Q: What surface of the target does the binder cover?

A: A patch on a DUF493 domain-containing protein from Lentisphaerota, formed by a helix, several strands and nearby loops. All structures and binding effects here are predictions; none are measured.

Q: The target sequence is: MVHQPHNEQQLQFPLLWHGRLLTVAPGDDVAAAVEGIYGGMQLADGVIKRGRSSSGGKYQSWELHAQLPDRATMLALFAALEAIPGVKMLL

The starting binder, a nanobody, is: EVQLVESGGGLVQTGGSLRLSCTASGSTLGHNSMGWYRQVPGTQYELVAGIARSGRITYEDSVKGRFTISRDNAKNTLYLQMNSLKPEDTGMYYCAGKFLYLPGASWGQGTQVTVSS

Structure prediction before any mutation:
Amino acid sequence: MVHQPHNEQQLQFPLLWHGRLLTVAPGDDVAAAVEGIYGGMQLADGVIKRGRSSSGGKYQSWELHAQLPDRATMLALFAALEAIPGVKMLL
Amino acid sequence: EVQLVESGGGLVQTGGSLRLSCTASGSTLGHNSMGWYRQVPGTQYELVAGIARSGRITYEDSVKGRFTISRDNAKNTLYLQMNSLKPEDTGMYYCAGKFLYLPGASWGQGTQVTVSS
């Protein structure tokens, strides 16, 4: 889905959010932590799917989706995801 | 809408250097998560180098020591300095950023890097 063209616009909630997480490989413990975070924030539609491994095998990418009810939940989710040991980047 | 425009790609010989630039319009880079991705034809994108919101820098193993990511907020530009280029570095390079007020990541159109022997 294409975002609106004006960067001054506020996000509207509920928001269909898509993110990409980079973790140390294989990353299953990080993925389990992500599912726990989704559950704790009552994001029952939250999804994490395995993406491509890095060419050197050191990192694993993941595709994340969730419907976010408000900005406070979004910011809390991002902070929690970035704090998981083994997470290198959230995009 | 945030637009990301890559430049600096081209044809270069093995051992050569290129500097990719990604200039943002419609928003500032600030402390947003930014990265360079590349695509091998027929495959998914892979991260080449990234700067997390914390400032943590991550490099793909195959480019570590040869590539340097940096950000110049005054010029609203993300850079990728690519040294000691190899034929396996050939690909389409994309700039991507996560701007918190947008629902998803913003991606550029890509710039081609071709490394010949």

How are positions counted?

A: Sequentially along each chain, without an antibody numbering scheme. Every mutation is in the binder, and each mutant is compared with the working design, the best so far.

Q: Could S to A at position 33, with P to S at 103, give the binder a tighter hold?

A: No, a looser hold is predicted. These mutations remove a hydroxyl from CDR1 and a rigid proline from CDR3. Neither the start nor the mutant has a reliable placement on the target, so contacts cannot explain the difference.

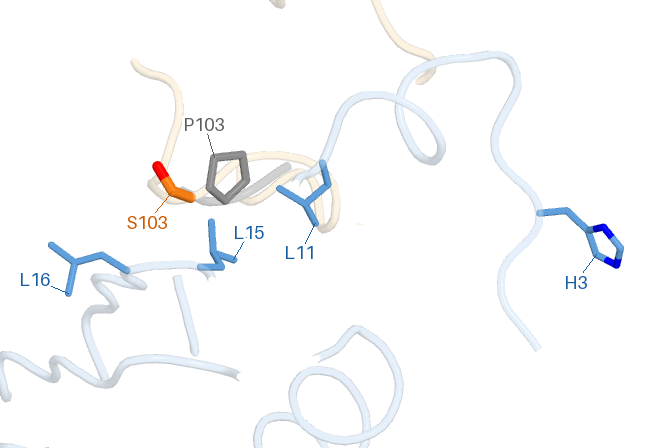
P to S at 103 near target L11, L15 and L16, with the old side chain gray, the new one orange and target residues blue. The close-ups each come from a single predicted structure, whose polar contacts are dashed; only those that persist from model to model count as bonds in the text.

Q: Is S to Y at 33, Y to M at 101, L to K at 102 and P to T at 103 an improvement or a regression?

A: A predicted regression. CDR1 gains an aromatic ring while CDR3 loses one and takes on a charge. The binder still finds no clear position, leaving the cause open.

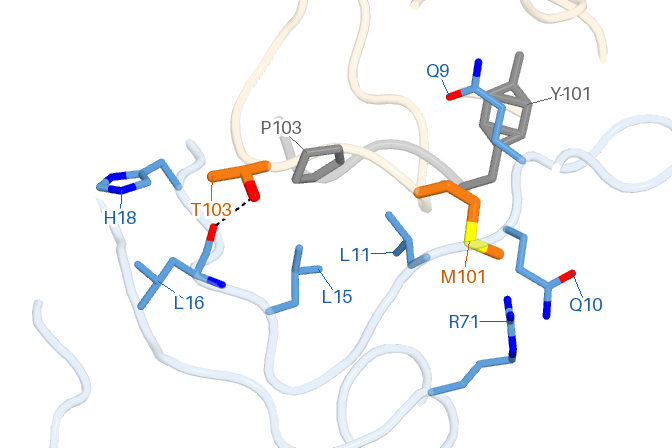
Y to M at 101 and P to T at 103, with target Q9, L11, L15 and H18.

Q: Is H to G at 31, with A to L at 52, an upgrade?

A: Yes, a predicted upgrade, and it becomes the working design. The binder now settles into a defined position. Its L52, in CDR2, rests against target E82 on the helix and M89 on a strand, while G31 in CDR1 makes no consistent contact. Leucine plausibly covers nonpolar surface that alanine cannot reach, but glycine could also help by changing the loop's shape.

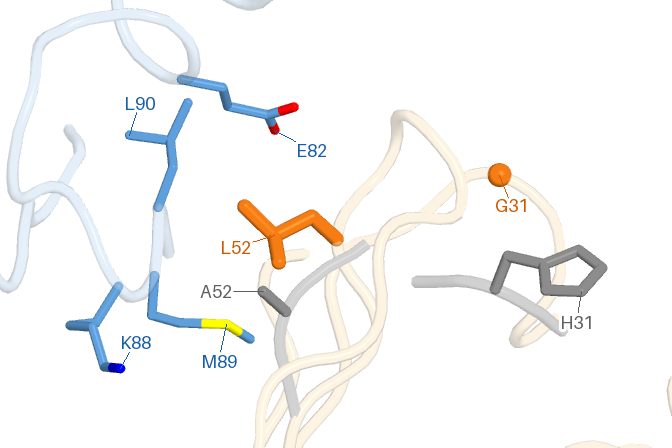
A to L at 52 and H to G at 31, with target E82, K88, M89 and L90.

Q: Could R to T at 56, with P to S at 103, weaken the interaction?

A: Yes, it likely weakens it. In the working design, CDR2's R56 hydrogen-bonds to the backbone of target E82 and V87, and binder P103 only grazes target H18. The mutant has no dependable placement. Threonine may be too short for those bonds, though the proline changes too.

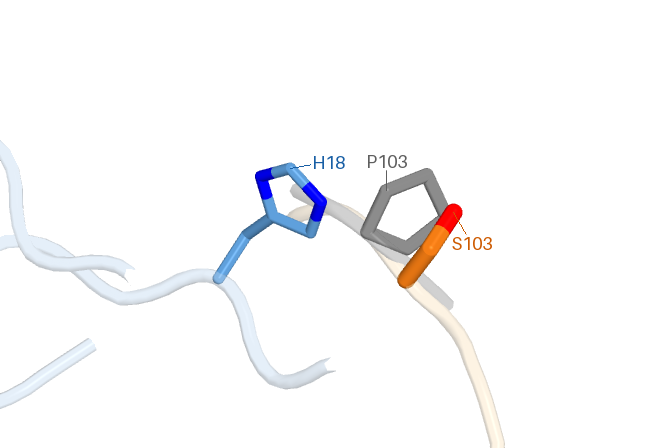
P to S at 103 beside target H18, with the mutant laid onto the earlier design's pose.

Q: Could R to N at 56, again with P to S at 103, tighten the hold?

A: No, the predicted hold is looser and the placement uncertain. Asparagine can donate hydrogen bonds, but lacks the reach and charge arginine brings to the target backbone. The accompanying serine remains a possible cause.

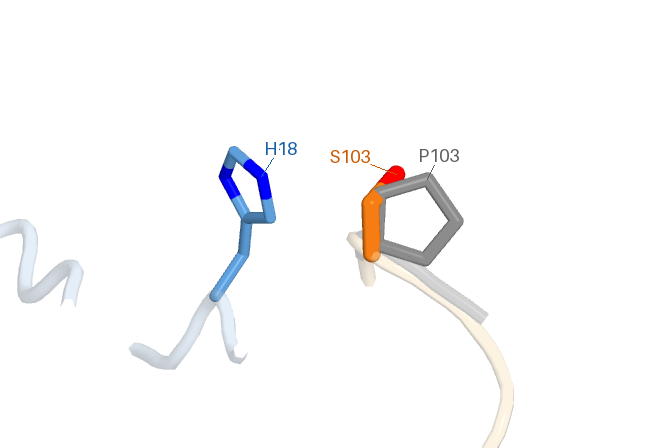
P to S at 103 and target H18, with this mutant overlaid on the earlier design's pose.

Q: For binding, is L to I at 52, with R to S at 53, an improvement or a regression?

A: A regression in the predictions, with no settled position. Binder L52 lies against target E82 and M89, and its neighbor R53 against target F78. Isoleucine branches closer to the backbone and serine lacks arginine's long stem, so either could spoil the fit.

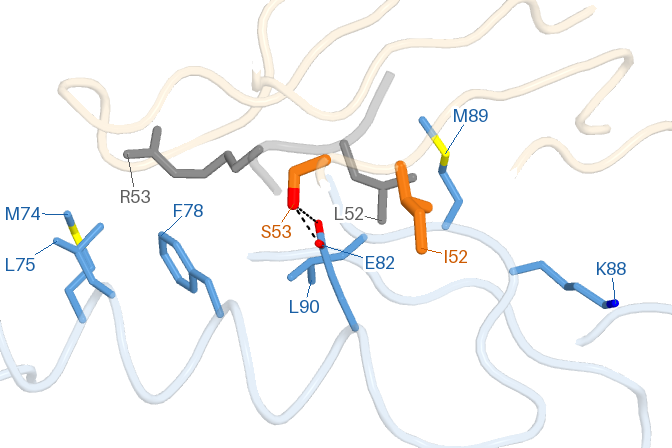
L to I at 52 and R to S at 53, with target F78, E82 and M89.

Q: Is K to L at 98, with L to F at 100, an upgrade?

A: No, a predicted downgrade. In CDR3, K98 hydrogen-bonds to the backbone of target H18 and leans on target L91, while L100 meets target F78. The mutant loses its defined position. Either the missing lysine or the bulkier ring could be responsible.

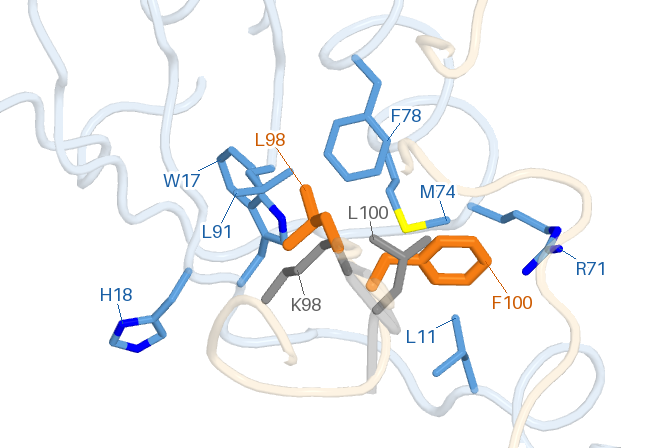
L to F at 100 and K to L at 98, with target H18, F78 and L91.

Q: Could G to D at 50, I to R at 51, Y to Q at 59 and L to Y at 100 weaken the interaction?

A: Yes, it likely weakens it greatly, and no clear placement survives. Binder G50 and I51 skim target M89, binder Y59 skims target K88, and binder L100 contacts target F78. New charges beside a nonpolar methionine may be costly, but the mutations cannot be judged separately.

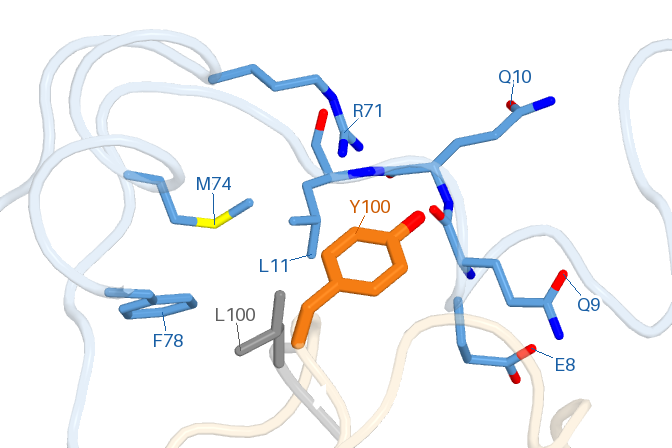
L to Y at 100 near target R71, M74 and F78, with the mutant laid onto the earlier design's pose.

Q: Could T to S at 28, L to Y at 52, R to K at 56 and Y to W at 101 give a tighter hold?

A: No, a much looser one is expected, without a reliable position. Binder T28 has no lasting contact, and binder Y101 rests on target E8. Tyrosine may crowd leucine's spot by target E82 and M89, while lysine keeps arginine's charge but loses its broad hydrogen-bonding head. Both explanations are inferences.

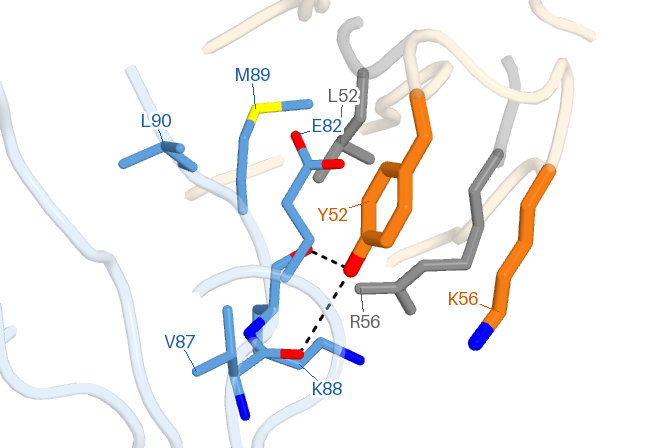
L to Y at 52 and R to K at 56, with target E82, V87 and M89.

Q: Is K to L at 98, with P to A at 103, an improvement or a regression?

A: A large predicted improvement, and the new working design. Binder position 98 gives up its bond to target H18, and the leucine nestles against target F78, L90 and L91. Binder A103 sits against target L11, where proline only brushed target H18.

Elsewhere, binder S33 moves its hydrogen bond from the target's L90 backbone to E82, binder Y37 gains contact with target L22, and binder E60 loses a salt bridge to target K58. Leucine seems suited to this hydrophobic patch, yet it fares worse when paired with phenylalanine at 100, so the credit belongs to the combination.

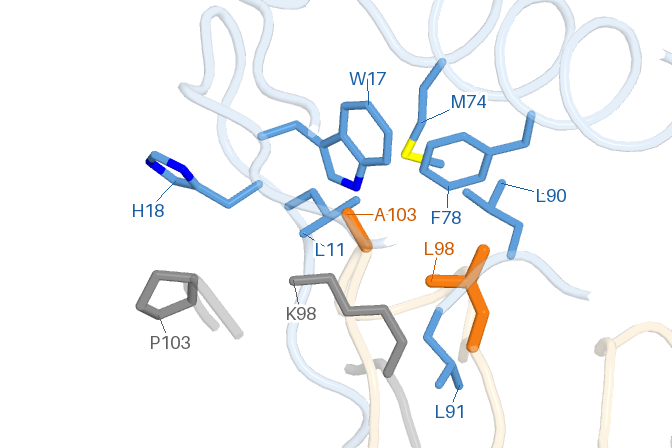
K to L at 98 and P to A at 103, with target L11, F78, L90 and L91.

Q: Is G to M at 35, with T to S at 58, an upgrade?

A: No, a steep predicted downgrade, with the placement now unclear. Binder G35, at the end of CDR1, lies just within reach of target M89, so methionine may not fit. Serine also removes a methyl group where CDR2's T58 rests on target K88.

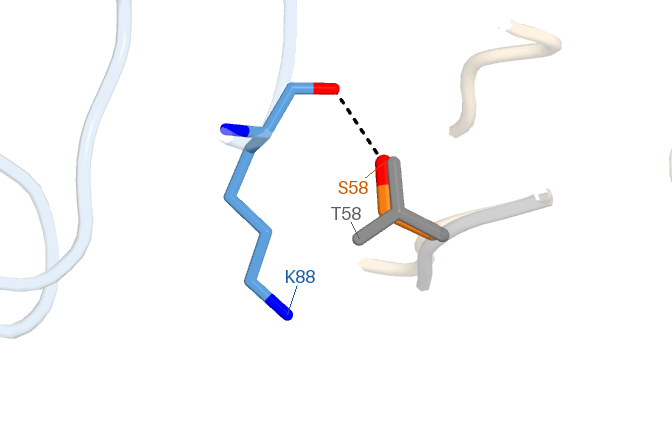
T to S at 58, with target K88.

Q: Could S to A at 33, with L to A at 100, weaken the interaction?

A: Yes, it likely weakens it sharply, though the binder keeps a defined position. Binder A33 loses serine's hydrogen bond to target E82, only grazing E82, M89 and L90. Binder A100 gives up leucine's packing on target L75 and F78 and just brushes L11.

Binder R53 and S54 gain backbone hydrogen bonds to target E82, but binder Y37 loses target L22 and binder E46 loses its bond to target S55. The losses apparently outweigh the gains in this setting.

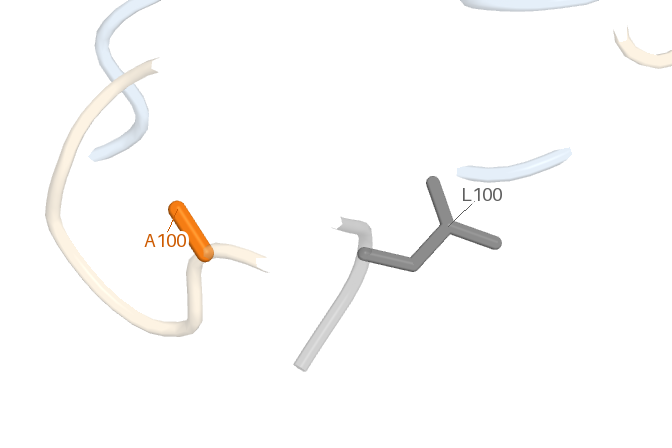
L to A at 100, with the old binder laid onto the new pose and no target residue close enough to draw.

Q: Could G to F at 50, R to K at 53, L to W at 98 and A to Q at 103 tighten the hold?

A: No, the predicted hold is far looser, with no firm placement. Binder G50 and R53 touch the target only lightly, whereas L98 packs against target F78, L90 and L91, and A103 against target L11. Three positions grow considerably, so crowding is a plausible cause.

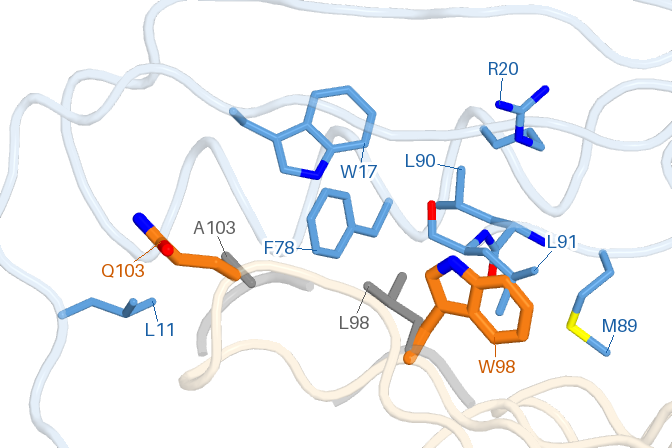
L to W at 98 and A to Q at 103, laid onto the earlier design's pose, with target L11, F78, L90 and L91.

Q: Is L to R at 52, with L to K at 100, an improvement or a regression?

A: A large predicted regression that leaves the position unresolved. Binder L52 covers target M89, and binder L100 covers target L75 and F78. Both become charged, and burying charge against nonpolar surfaces is generally costly.

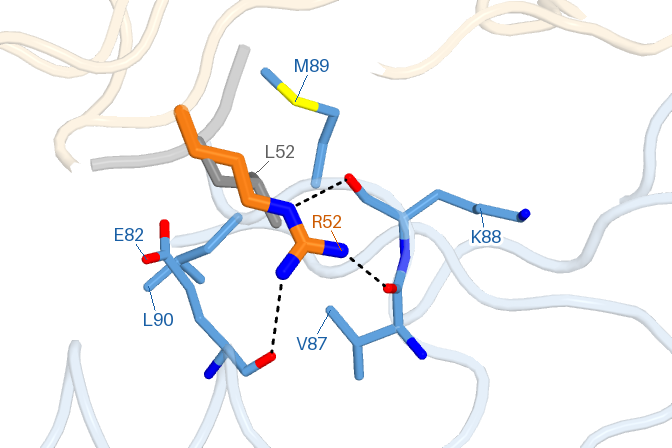
L to R at 52, with target E82, V87 and M89.

Q: Is G to H at 50, T to S at 58, G to T at 97 and L to T at 102 an upgrade?

A: No, a major predicted downgrade, again without a trustworthy placement. Binder G50, G97 and L102 lightly touch target M89, L91 and L11 respectively, and binder T58 rests on target K88. The glycines may occupy spaces too tight for side chains, though nothing isolates that effect.

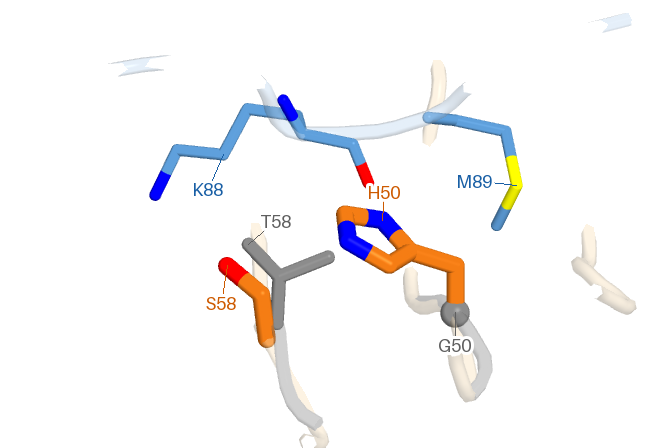
T to S at 58 and G to H at 50, laid onto the earlier design's pose, with target K88 and M89.

Q: Could S to A at 33, L to A at 100, Y to S at 101 and G to R at 104 weaken the interaction?

A: Unlikely; it is predicted to strengthen it, and this becomes the working design. Binder A33 again loses the bond to target E82, and A100 trades leucine's packing for glancing contacts with target L11, R71, M74 and L75. Binder S101 skims target Q9 and L11, as tyrosine does, and position 104 has no stable contact either way.

Meanwhile, binder R53 gains packing on target F78 and a backbone hydrogen bond to E82, binder A103 reaches target L15, and binder E60 leaves target Y59. The two alanines alone fare far worse, so S101, R104 or both turn the result around. Their contacts do not explain how; they may reshape CDR3.

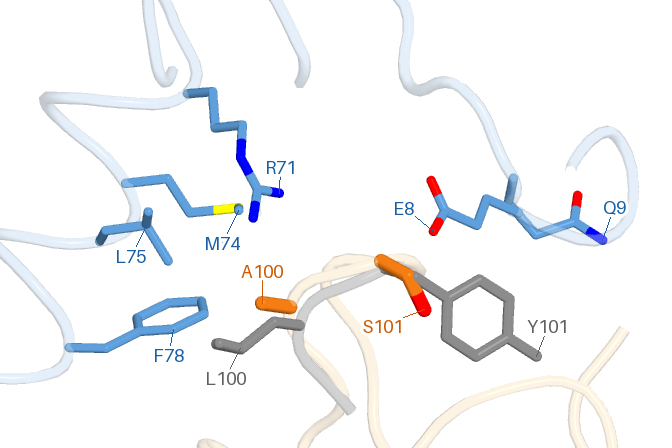
L to A at 100 and Y to S at 101, with target Q9, R71, M74, L75 and F78.

Q: Which design is best overall?

A: That mutant, predicted to bind far better than the start, with a confidently modelled interface. It carries G31, A33, L52, L98, A100, S101, A103 and R104.

Its sequence is: EVQLVESGGGLVQTGGSLRLSCTASGSTLGGNAMGWYRQVPGTQYELVAGILRSGRITYEDSVKGRFTISRDNAKNTLYLQMNSLKPEDTGMYYCAGLFASLARASWGQGTQVTVSS

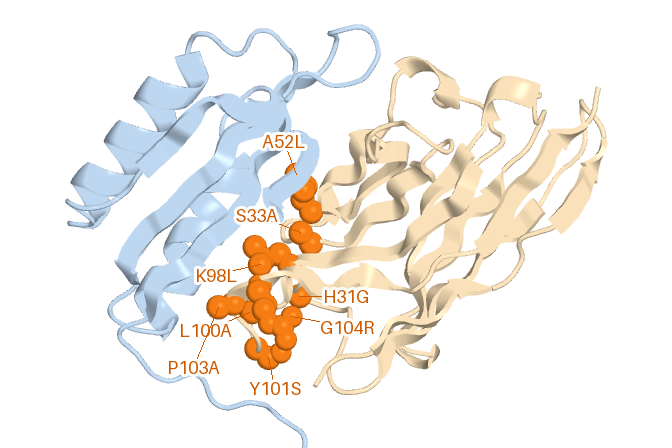
The whole final complex, with the target pale blue, the binder pale orange and side chains that differ from the start as orange spheres.

Q: What does this target want from a binder?

A: The predictions favor medium and small nonpolar side chains on its hydrophobic face: binder L98 on target F78, L90 and L91, L52 on M89 and E82, A103 on L11 and L15, and A105 on L91.

They also favor polar anchors in CDR2. Binder R53 lies on target F78 and forms a salt bridge with E82, R56 bonds to the backbone of target E82 and V87, and T58 to that of target K88. The framework contributes too: binder Y37 and L47 cover target L22, while Q44, E46 and D61 hydrogen-bond to target R52, S55 and Y59 respectively.

The predictions disfavor mutants that enlarge binder G35, G50 or G97, replace L52, R56 or T58, or put a ring or charge at 100. Each of these warnings comes from combined mutations, so none is established alone. Alanines at 33 and 100 are favored only alongside the changes at 101 and 104.